The target was thymic parvalbumin: MAITDILSAKDIESALSSCQAADSFNYKSFFSTVGLSSKTPDQIKKVFGILDQDKSGFIEEEELQLFLKNFSSSARVLTSAETKAFLAAGDTDGDGKIGVEEFQSLVKA

The starting binder was a nanobody, numbered sequentially rather than by an antibody scheme: EVQLVESGGGVVQPGGSLRLSCAASGFFLSDFDQYWYRQAAGIERELIASIYEDGKTNYVDSVKGRFTISRDNSENTMYLQMNSLRAEDTGLYYCASLLTSEEGGILRFKPYWGQGTLVTVSS

Modelled complex:
């Protein structure tokens, strides 16, 4: 199952084009523009599973840096500053990683 | 058998220049994205420059205008030209390539790293 089974290619293109410049990424606007904030909890969980590259059950900082590439292989990697801000927003229990429940909250934030 | 080897680090005065090289074997650089990271003492490795499969480049603000990433596909080598060096540029510089594959319609990403080359900018 590819991410385009859940999200439209047009929305993906719009979201990626709005954050092409380094340090221009904002997770709230990205989730809204890509159309994930309007999806069901089950659909959001499926996206979480795609982002969880090593199937650990968590998105860790290294996976989060590659976040945009899950939407297009040609997308940029996040800067370290973007990655830390994104992790800090999602890691509400302070364990250094984002679980599925934290991810669902982050998407709806 | 995938390997990345950095070279070109050294000691340089502020305002000076260095060119780092990253030679690849076991794959073609032109098929994937490449990156330079740096790590100052006591700090986590940080992305500073990117060159994508299509040749587009991206830089963090702290190096923009001073550093240039490039790729020579005939030599399968990536470079980082560093100009106007400052003391805060001191650190261990790593090249990386992100090798992508597809399994059952799902993209997989595997980063490969070089060993690092040390750049010291001292007055």
């Amino acid at each position: 199952m590819a991410i385009t089974d859940i999200l439209s290619a047009k929305d993906i293109e719009s979201a990626l084009s709005s954050c092409q410049a380094a340090d221009s990424f904002n997770y709230k606007s990205f989730f809204s523009t890509v159309g994930l904030s309007s999806k069901t909890p089950d659909q959001i969980k499926k996206v979480f599973g795609i982002l969880d590259q090593d199937k650990s059950g968590f998105i860790e900082e290294e996976e989060l840096q590659l976040f945009l590439k899950n939407f297009s292989s040609s997308a940029r990697v996040l800067t370290s500053a973007e990655t830390k801000a994104f992790l800090a927003a999602g890691d509400t229990d302070g364990d250094g990683k984002i679980g599925v429940e934290e991810f669902q909250s982050l998407v709806k934030a | 058998e995938v390997q990345l080897v950095e070279s070109g680090g050294g000691v340089v005065q502020p305002g000076g220049s260095l060119r780092l090289s990253c030679a690849a074997s076991g794959f073609f650089l032109s098929d994937f994205d490449q990156y330079w990271y740096r790590q100052a003492a006591g700090i986590e490795r940080e992305l500073i420059a990117s060159i994508y499969e299509d040749g587009k480049t991206n830089y963090v603000d702290s190096v923009k205008g001073r550093f240039t990433i490039s790729r020579d596909n005939s030599e399968n080598t990536m470079y980082l030209q560093m100009n106007s060096l400052r003391a805060e540029d001191t650190g261990l510089y790593y090249c990386a390539s992100l090798l992508t594959s597809e399994e059952g319609g799902i993209l997989r990403f595997k980063p490969y790293w070089g060993q690092g080359t040390l750049v010291t900018v001292s007055s």

Every structure and effect on binding described here was computed, not measured.

## Mutant 1: F109Y/P111F

According to the prediction, F109Y/P111F bound the target far better than the starting design. In CDR3, Pro111 had made no steady contact, whereas Phe111 lay against target Glu62, Gln65 and Leu66. Tyr109 kept the old phenylalanine's contact with target Lys69 and added Leu66, but gave up Gln53 and Asn70. Binder Leu107 also let go of target Gln53 and Ser73.

Covering more of the helix with aromatic rings plausibly outweighed these losses, although neither substitution was tested alone. This mutant became the incumbent, the design to build on and beat.

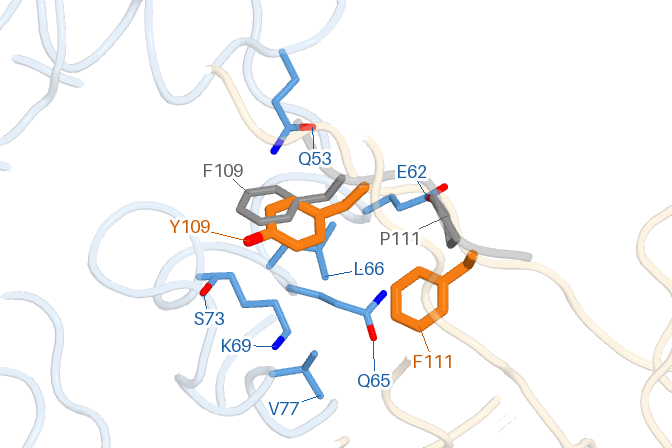
F109Y/P111F, with old side chains gray, new ones orange, and target residues including Gln65, Leu66 and Lys69 blue. Throughout, dashed lines are the polar contacts of just the one model drawn; the description keeps to bonds found in a majority of the models.

## Mutant 2: Y35W/Y109I

Y35W/Y109I greatly weakened predicted affinity and was dropped. Tyr35 in CDR1 had rested on target Val77, and binder Tyr109 on target Leu66 and Lys69. The mutant could not be placed reliably, so its contacts were unknown. Tryptophan may have fitted poorly beside Val77, and branched isoleucine offered the helix no flat ring.

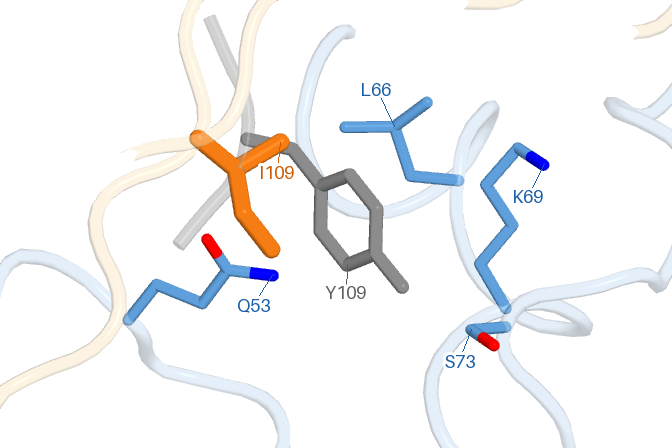
Y109I, overlaid on the incumbent's pose, near target Gln53, Leu66 and Lys69.

## Mutant 3: Y59H/L98H

With Y59H/L98H, modelled affinity fell sharply, and the incumbent stayed. Tyr59 in CDR2 had only grazed target Ala22, while Leu98 in CDR3 had nestled against target Leu66 and Lys69. No dependable complex emerged, but a polar histidine would probably be a poor partner for that leucine and the lysine's hydrocarbon stem.

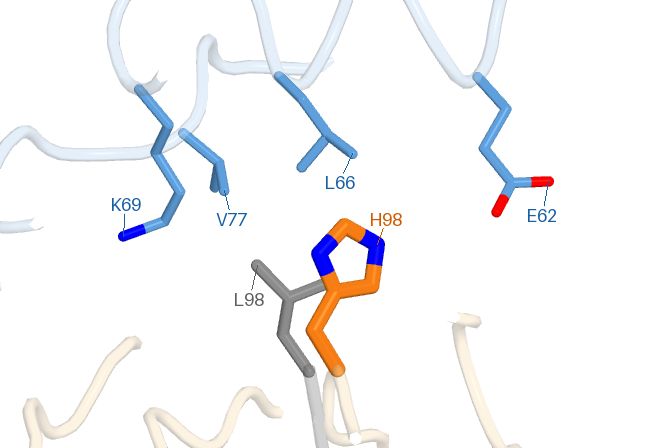
L98H, overlaid on the incumbent's pose, near target Leu66, Lys69 and Val77.

## Mutant 4: Y35D/R108I

Computed affinity after Y35D/R108I stood far below the incumbent's. Binder Tyr35 had covered target Val77, and Arg108 in CDR3 had hydrogen-bonded to the backbone of target Gln53. The new arrangement was uncertain, but aspartate would bring charge to a nonpolar contact, and an isoleucine side chain cannot donate a hydrogen bond.

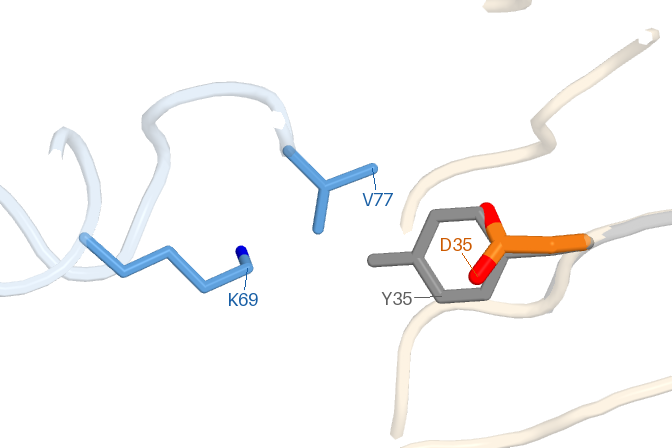
Y35D, overlaid on the incumbent's pose, near target Lys69 and Val77.

## Mutant 5: Y52L/Y109F

For Y52L/Y109F, the predicted verdict on binding was unfavorable. Tyr52 in CDR2 had leaned on target Arg76, whereas the smaller Leu52 only brushed target Ser74, Ala75 and Arg76. Binder Phe109 and Leu107 regained backbone hydrogen bonds to target Gln53, and binder Lys56 gained a bond to target Gln20.

The extra hydrogen bonds were not enough to displace the incumbent. Looser packing at position 52 or loss of the hydroxyl at 109 may have cost more.

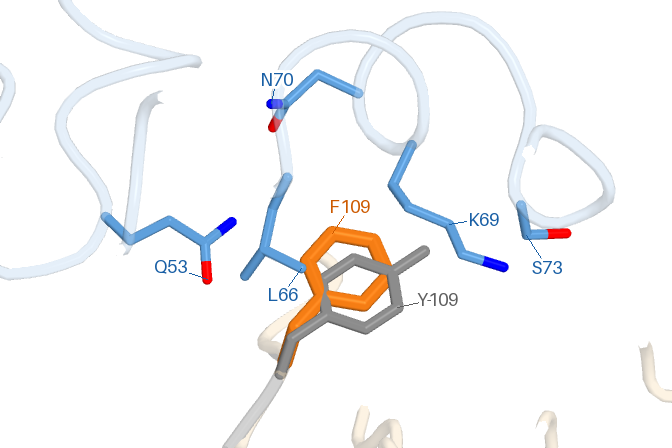
Y109F beside target Gln53, Leu66, Lys69 and Asn70.

## Mutant 6: L29I/Y52L/N58D/S101Y

The L29I/Y52L/N58D/S101Y mutant was predicted to bind better than the incumbent, and all four substitutions were carried forward. In CDR2, Asn58 had hydrogen-bonded to the backbone of target Gln20. Asp58 instead bonded to the backbone of target Ala22 and packed against that residue, consistent with a carboxylate's liking for backbone NH groups.

This time binder Leu52 settled against target Arg76. Positions 29 in CDR1 and 101 in CDR3 made no steady contact before or after. Asp58 offered the most visible explanation, but its contribution was not isolated.

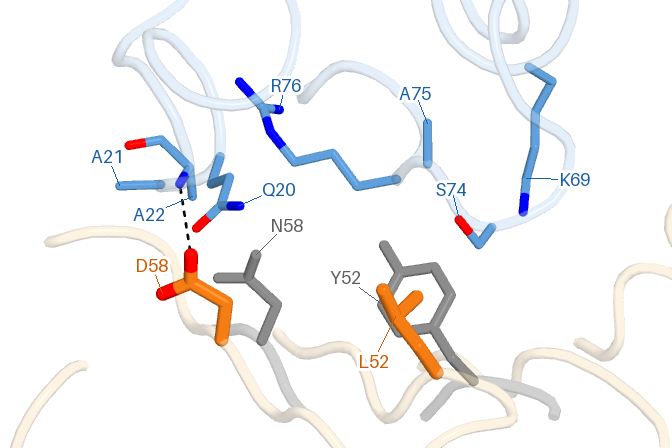
N58D and Y52L, with target residues including Gln20, Ala22 and Arg76.

## Mutant 7: Y59E/F111L

Y59E/F111L severely weakened computed affinity relative to the new incumbent. Binder Tyr59 had skimmed target Ala22, and binder Phe111 had lain on target Gln65. With no trustworthy pose, the cause remained open: leucine may have covered the helix less well than a broad ring, or glutamate may have been unwelcome beside binder Asp58.

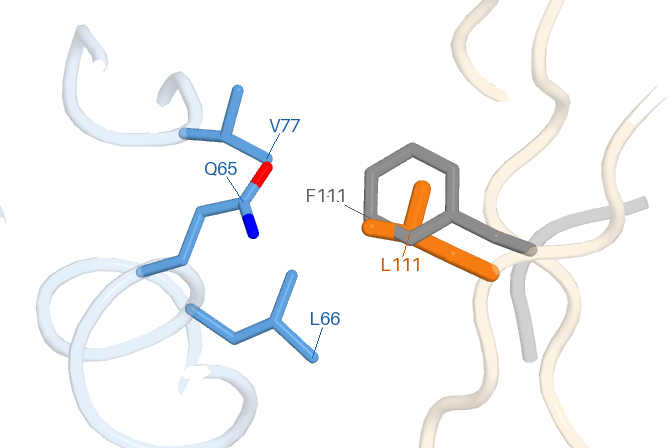
F111L beside target Gln65, Leu66 and Val77.

## Mutant 8: Y35R/Y59D

When Y35R/Y59D was made, expected affinity dropped steeply. Two binder tyrosines, one against target Val77 and one just reaching target Ala22, became charged residues, and the mutant found no convincing placement. Arginine probably suited the valine poorly and might also have been repelled by nearby target Lys69.

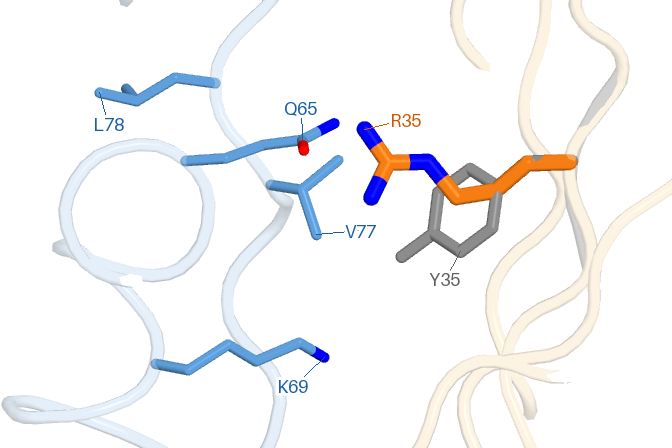
Y35R, overlaid on the incumbent's pose, near target Gln65, Lys69 and Val77.

## Mutant 9: Y35W/L98I

Predicted affinity after Y35W/L98I lay far below the incumbent's. Binder Tyr35 and Leu98 had contacted target Val77 and Leu66, respectively, and their replacements could not be positioned with confidence. Both substitutions preserved the general chemistry, aromatic for aromatic and aliphatic for aliphatic, which suggested that shape mattered at one or both sites.

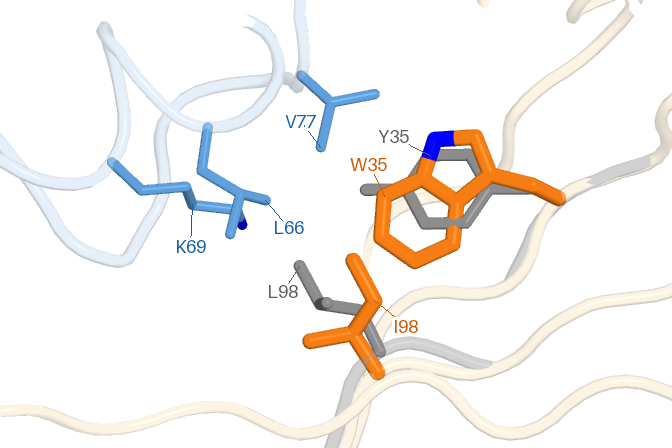
L98I and Y35W, overlaid on the incumbent's pose, near target Leu66, Lys69 and Val77.

## Mutant 10: F32Y/T100S

The computed verdict on F32Y/T100S was favorable, and this mutant became the incumbent. Neither position 32 in CDR1 nor position 100 in CDR3 touched the target steadily, before or after, so contacts did not explain the gain. An indirect effect on the binder's loop shapes was possible.

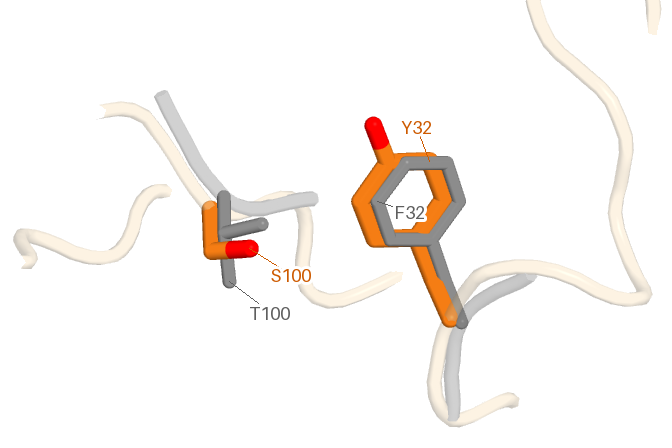
F32Y/T100S, with no target residue close enough to be drawn.

## Mutant 11: Y35V/K56T

According to the prediction, Y35V/K56T bound far worse than the incumbent. Binder Val35 lost the tyrosine's contact with target Val77, and Thr56 in CDR2 lost the lysine's faint touch on target Gln20. Binder Phe111 picked up a contact with Val77, evidently without making up the difference. Because Lys56 had been so peripheral, valine's short reach seemed the likelier cause.

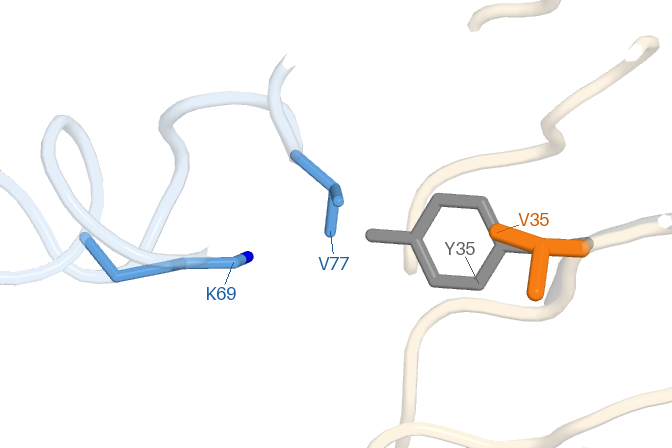
Y35V with target Lys69 and Val77.

## Mutant 12: D58N/Y109F

D58N/Y109F, which restored two starting residues, weakened modelled affinity and was not kept. Binder Asn58 retained the hydrogen bond to the backbone of target Ala22 but no longer packed there. Binder Phe109 stayed on target Lys69 and added Ser73. Both mutants carrying Y109F had now lost ground, hinting that the hydroxyl helped, though each included another substitution.

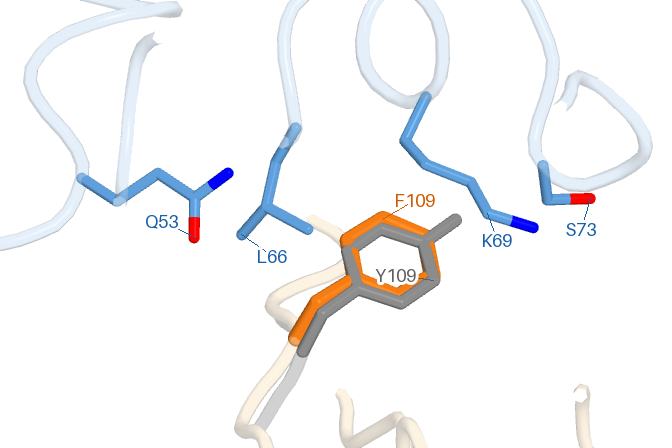
Y109F beside target Gln53, Leu66, Lys69 and Ser73.

## Mutant 13: D33Y/Y35M/Y59L/L98F

With D33Y/Y35M/Y59L/L98F, predicted affinity plunged. Asp33 in CDR1 had formed a salt bridge with target Lys69, which neutral tyrosine could not reproduce. The other substitutions reshaped side chains that had met target Val77, Ala22 and Leu66. No reliable pose resulted, and the loss could not be divided among so many changes.

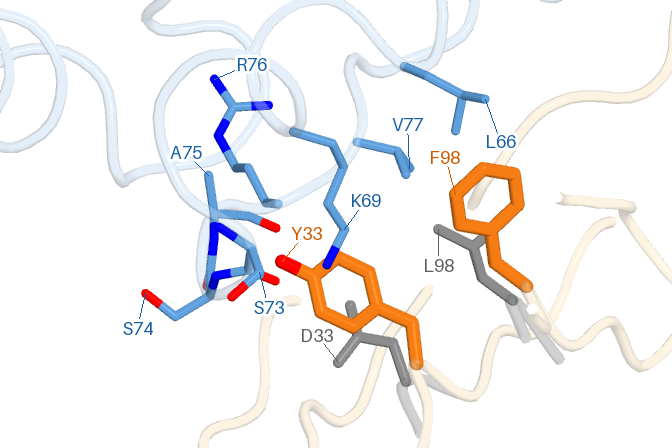
L98F and D33Y, overlaid on the incumbent's pose, near target Leu66, Lys69 and Ser73 through Val77.

## Mutant 14: R108T/F111I

Expected affinity after R108T/F111I stood far beneath the incumbent's. Binder Arg108 had reached the backbone of target Gln53, and binder Phe111 had spanned target Gln65 and Leu66. The mutant's geometry was unresolved, but threonine was probably too short for that hydrogen bond, and isoleucine lacked the ring's flat face.

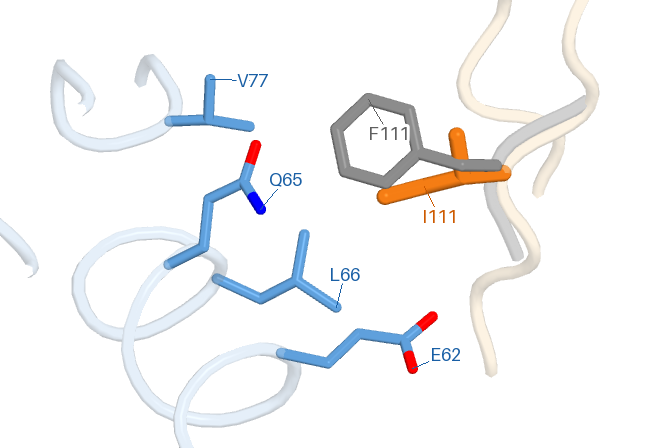
F111I, overlaid on the incumbent's pose, near target Glu62, Gln65 and Leu66.

## Mutant 15: D33K/D58P/R108K/F111Y

For D33K/D58P/R108K/F111Y, the modelled verdict was strongly unfavorable, and no credible complex was obtained. Binder Lys33 would face target Lys69 with a like charge in place of a salt bridge, while Pro58 lacked the carboxylate that had suited the backbone of target Ala22. These drastic changes obscured whatever the milder R108K and F111Y did near target Gln53, Gln65 and Leu66.

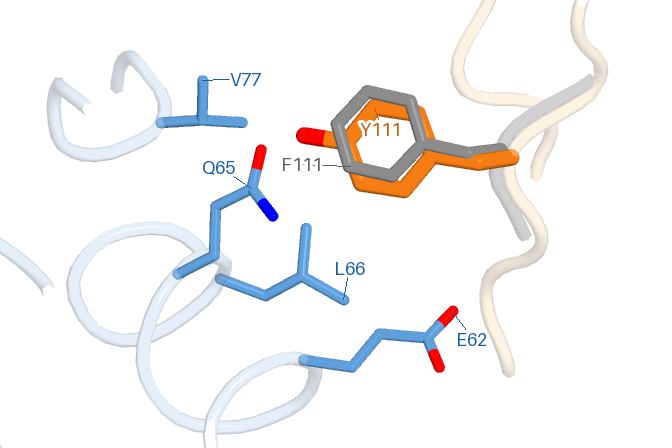
F111Y, overlaid on the incumbent's pose, near target Glu62, Gln65 and Leu66.

## Mutant 16: Y35V/R108T

The Y35V/R108T mutant was predicted to bind far worse than the incumbent and was discarded. Its placement was too uncertain to read contacts from. Both side chains became shorter, presumably sacrificing the packing of binder Tyr35 on target Val77 and the hydrogen bond from binder Arg108 to target Gln53.

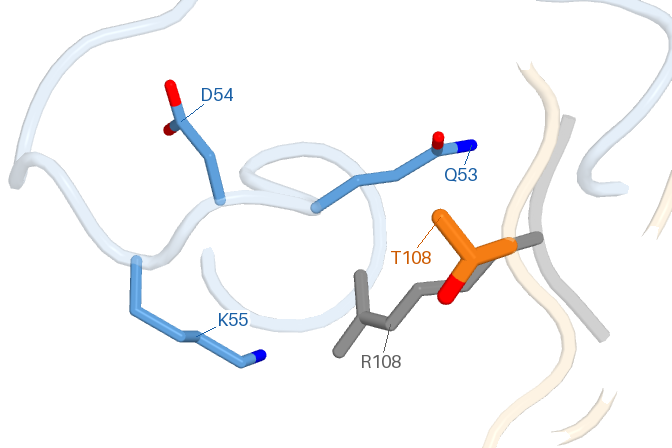
R108T near target Gln53, Asp54 and Lys55.

## The resulting design

The best design was mutant 10, carrying L29I/F32Y/Y52L/N58D/T100S/S101Y/F109Y/P111F. It was predicted to bind far better than the start, with moderate confidence in the modelled interface.

Its sequence was: EVQLVESGGGVVQPGGSLRLSCAASGFFISDYDQYWYRQAAGIERELIASILEDGKTDYVDSVKGRFTISRDNSENTMYLQMNSLRAEDTGLYYCASLLSYEEGGILRYKFYWGQGTLVTVSS

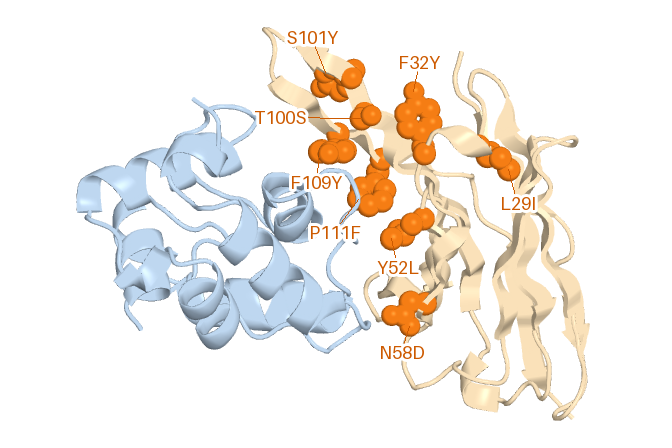
The final complex, with the target pale blue, the binder pale orange, and side chains that differ from the start as orange spheres.

## What the target wants from a binder

Against the target helix bearing Gln65, Leu66 and Lys69, the predictions favored hydrophobic and aromatic cover from binder Leu98, Tyr109 and Phe111, with acidic Asp33 pairing with the lysine. At the target's loops, they favored binder Tyr35 on Val77, Asp58 at the backbone of Ala22, and a long hydrogen-bond donor, Arg108, at the backbone of Gln53.

The framework supplied further contacts through residues that were never varied: Tyr37 hydrogen-bonded to target Gln65, Glu44 paired with target Lys84, and Leu47 and Val60 rested on target Thr79.

The predictions disfavored every mutant that replaced binder Tyr35, whether with a larger, smaller or charged residue. The same held for those replacing Asp33, Leu98, Arg108, Phe111 or even the lightly engaged Tyr59. Since substitutions always came in groups, each preference remains an inference. Together they favor keeping close-fitting rings and the salt bridge to target Lys69, and avoiding new charge or altered shape against target Leu66 and Val77.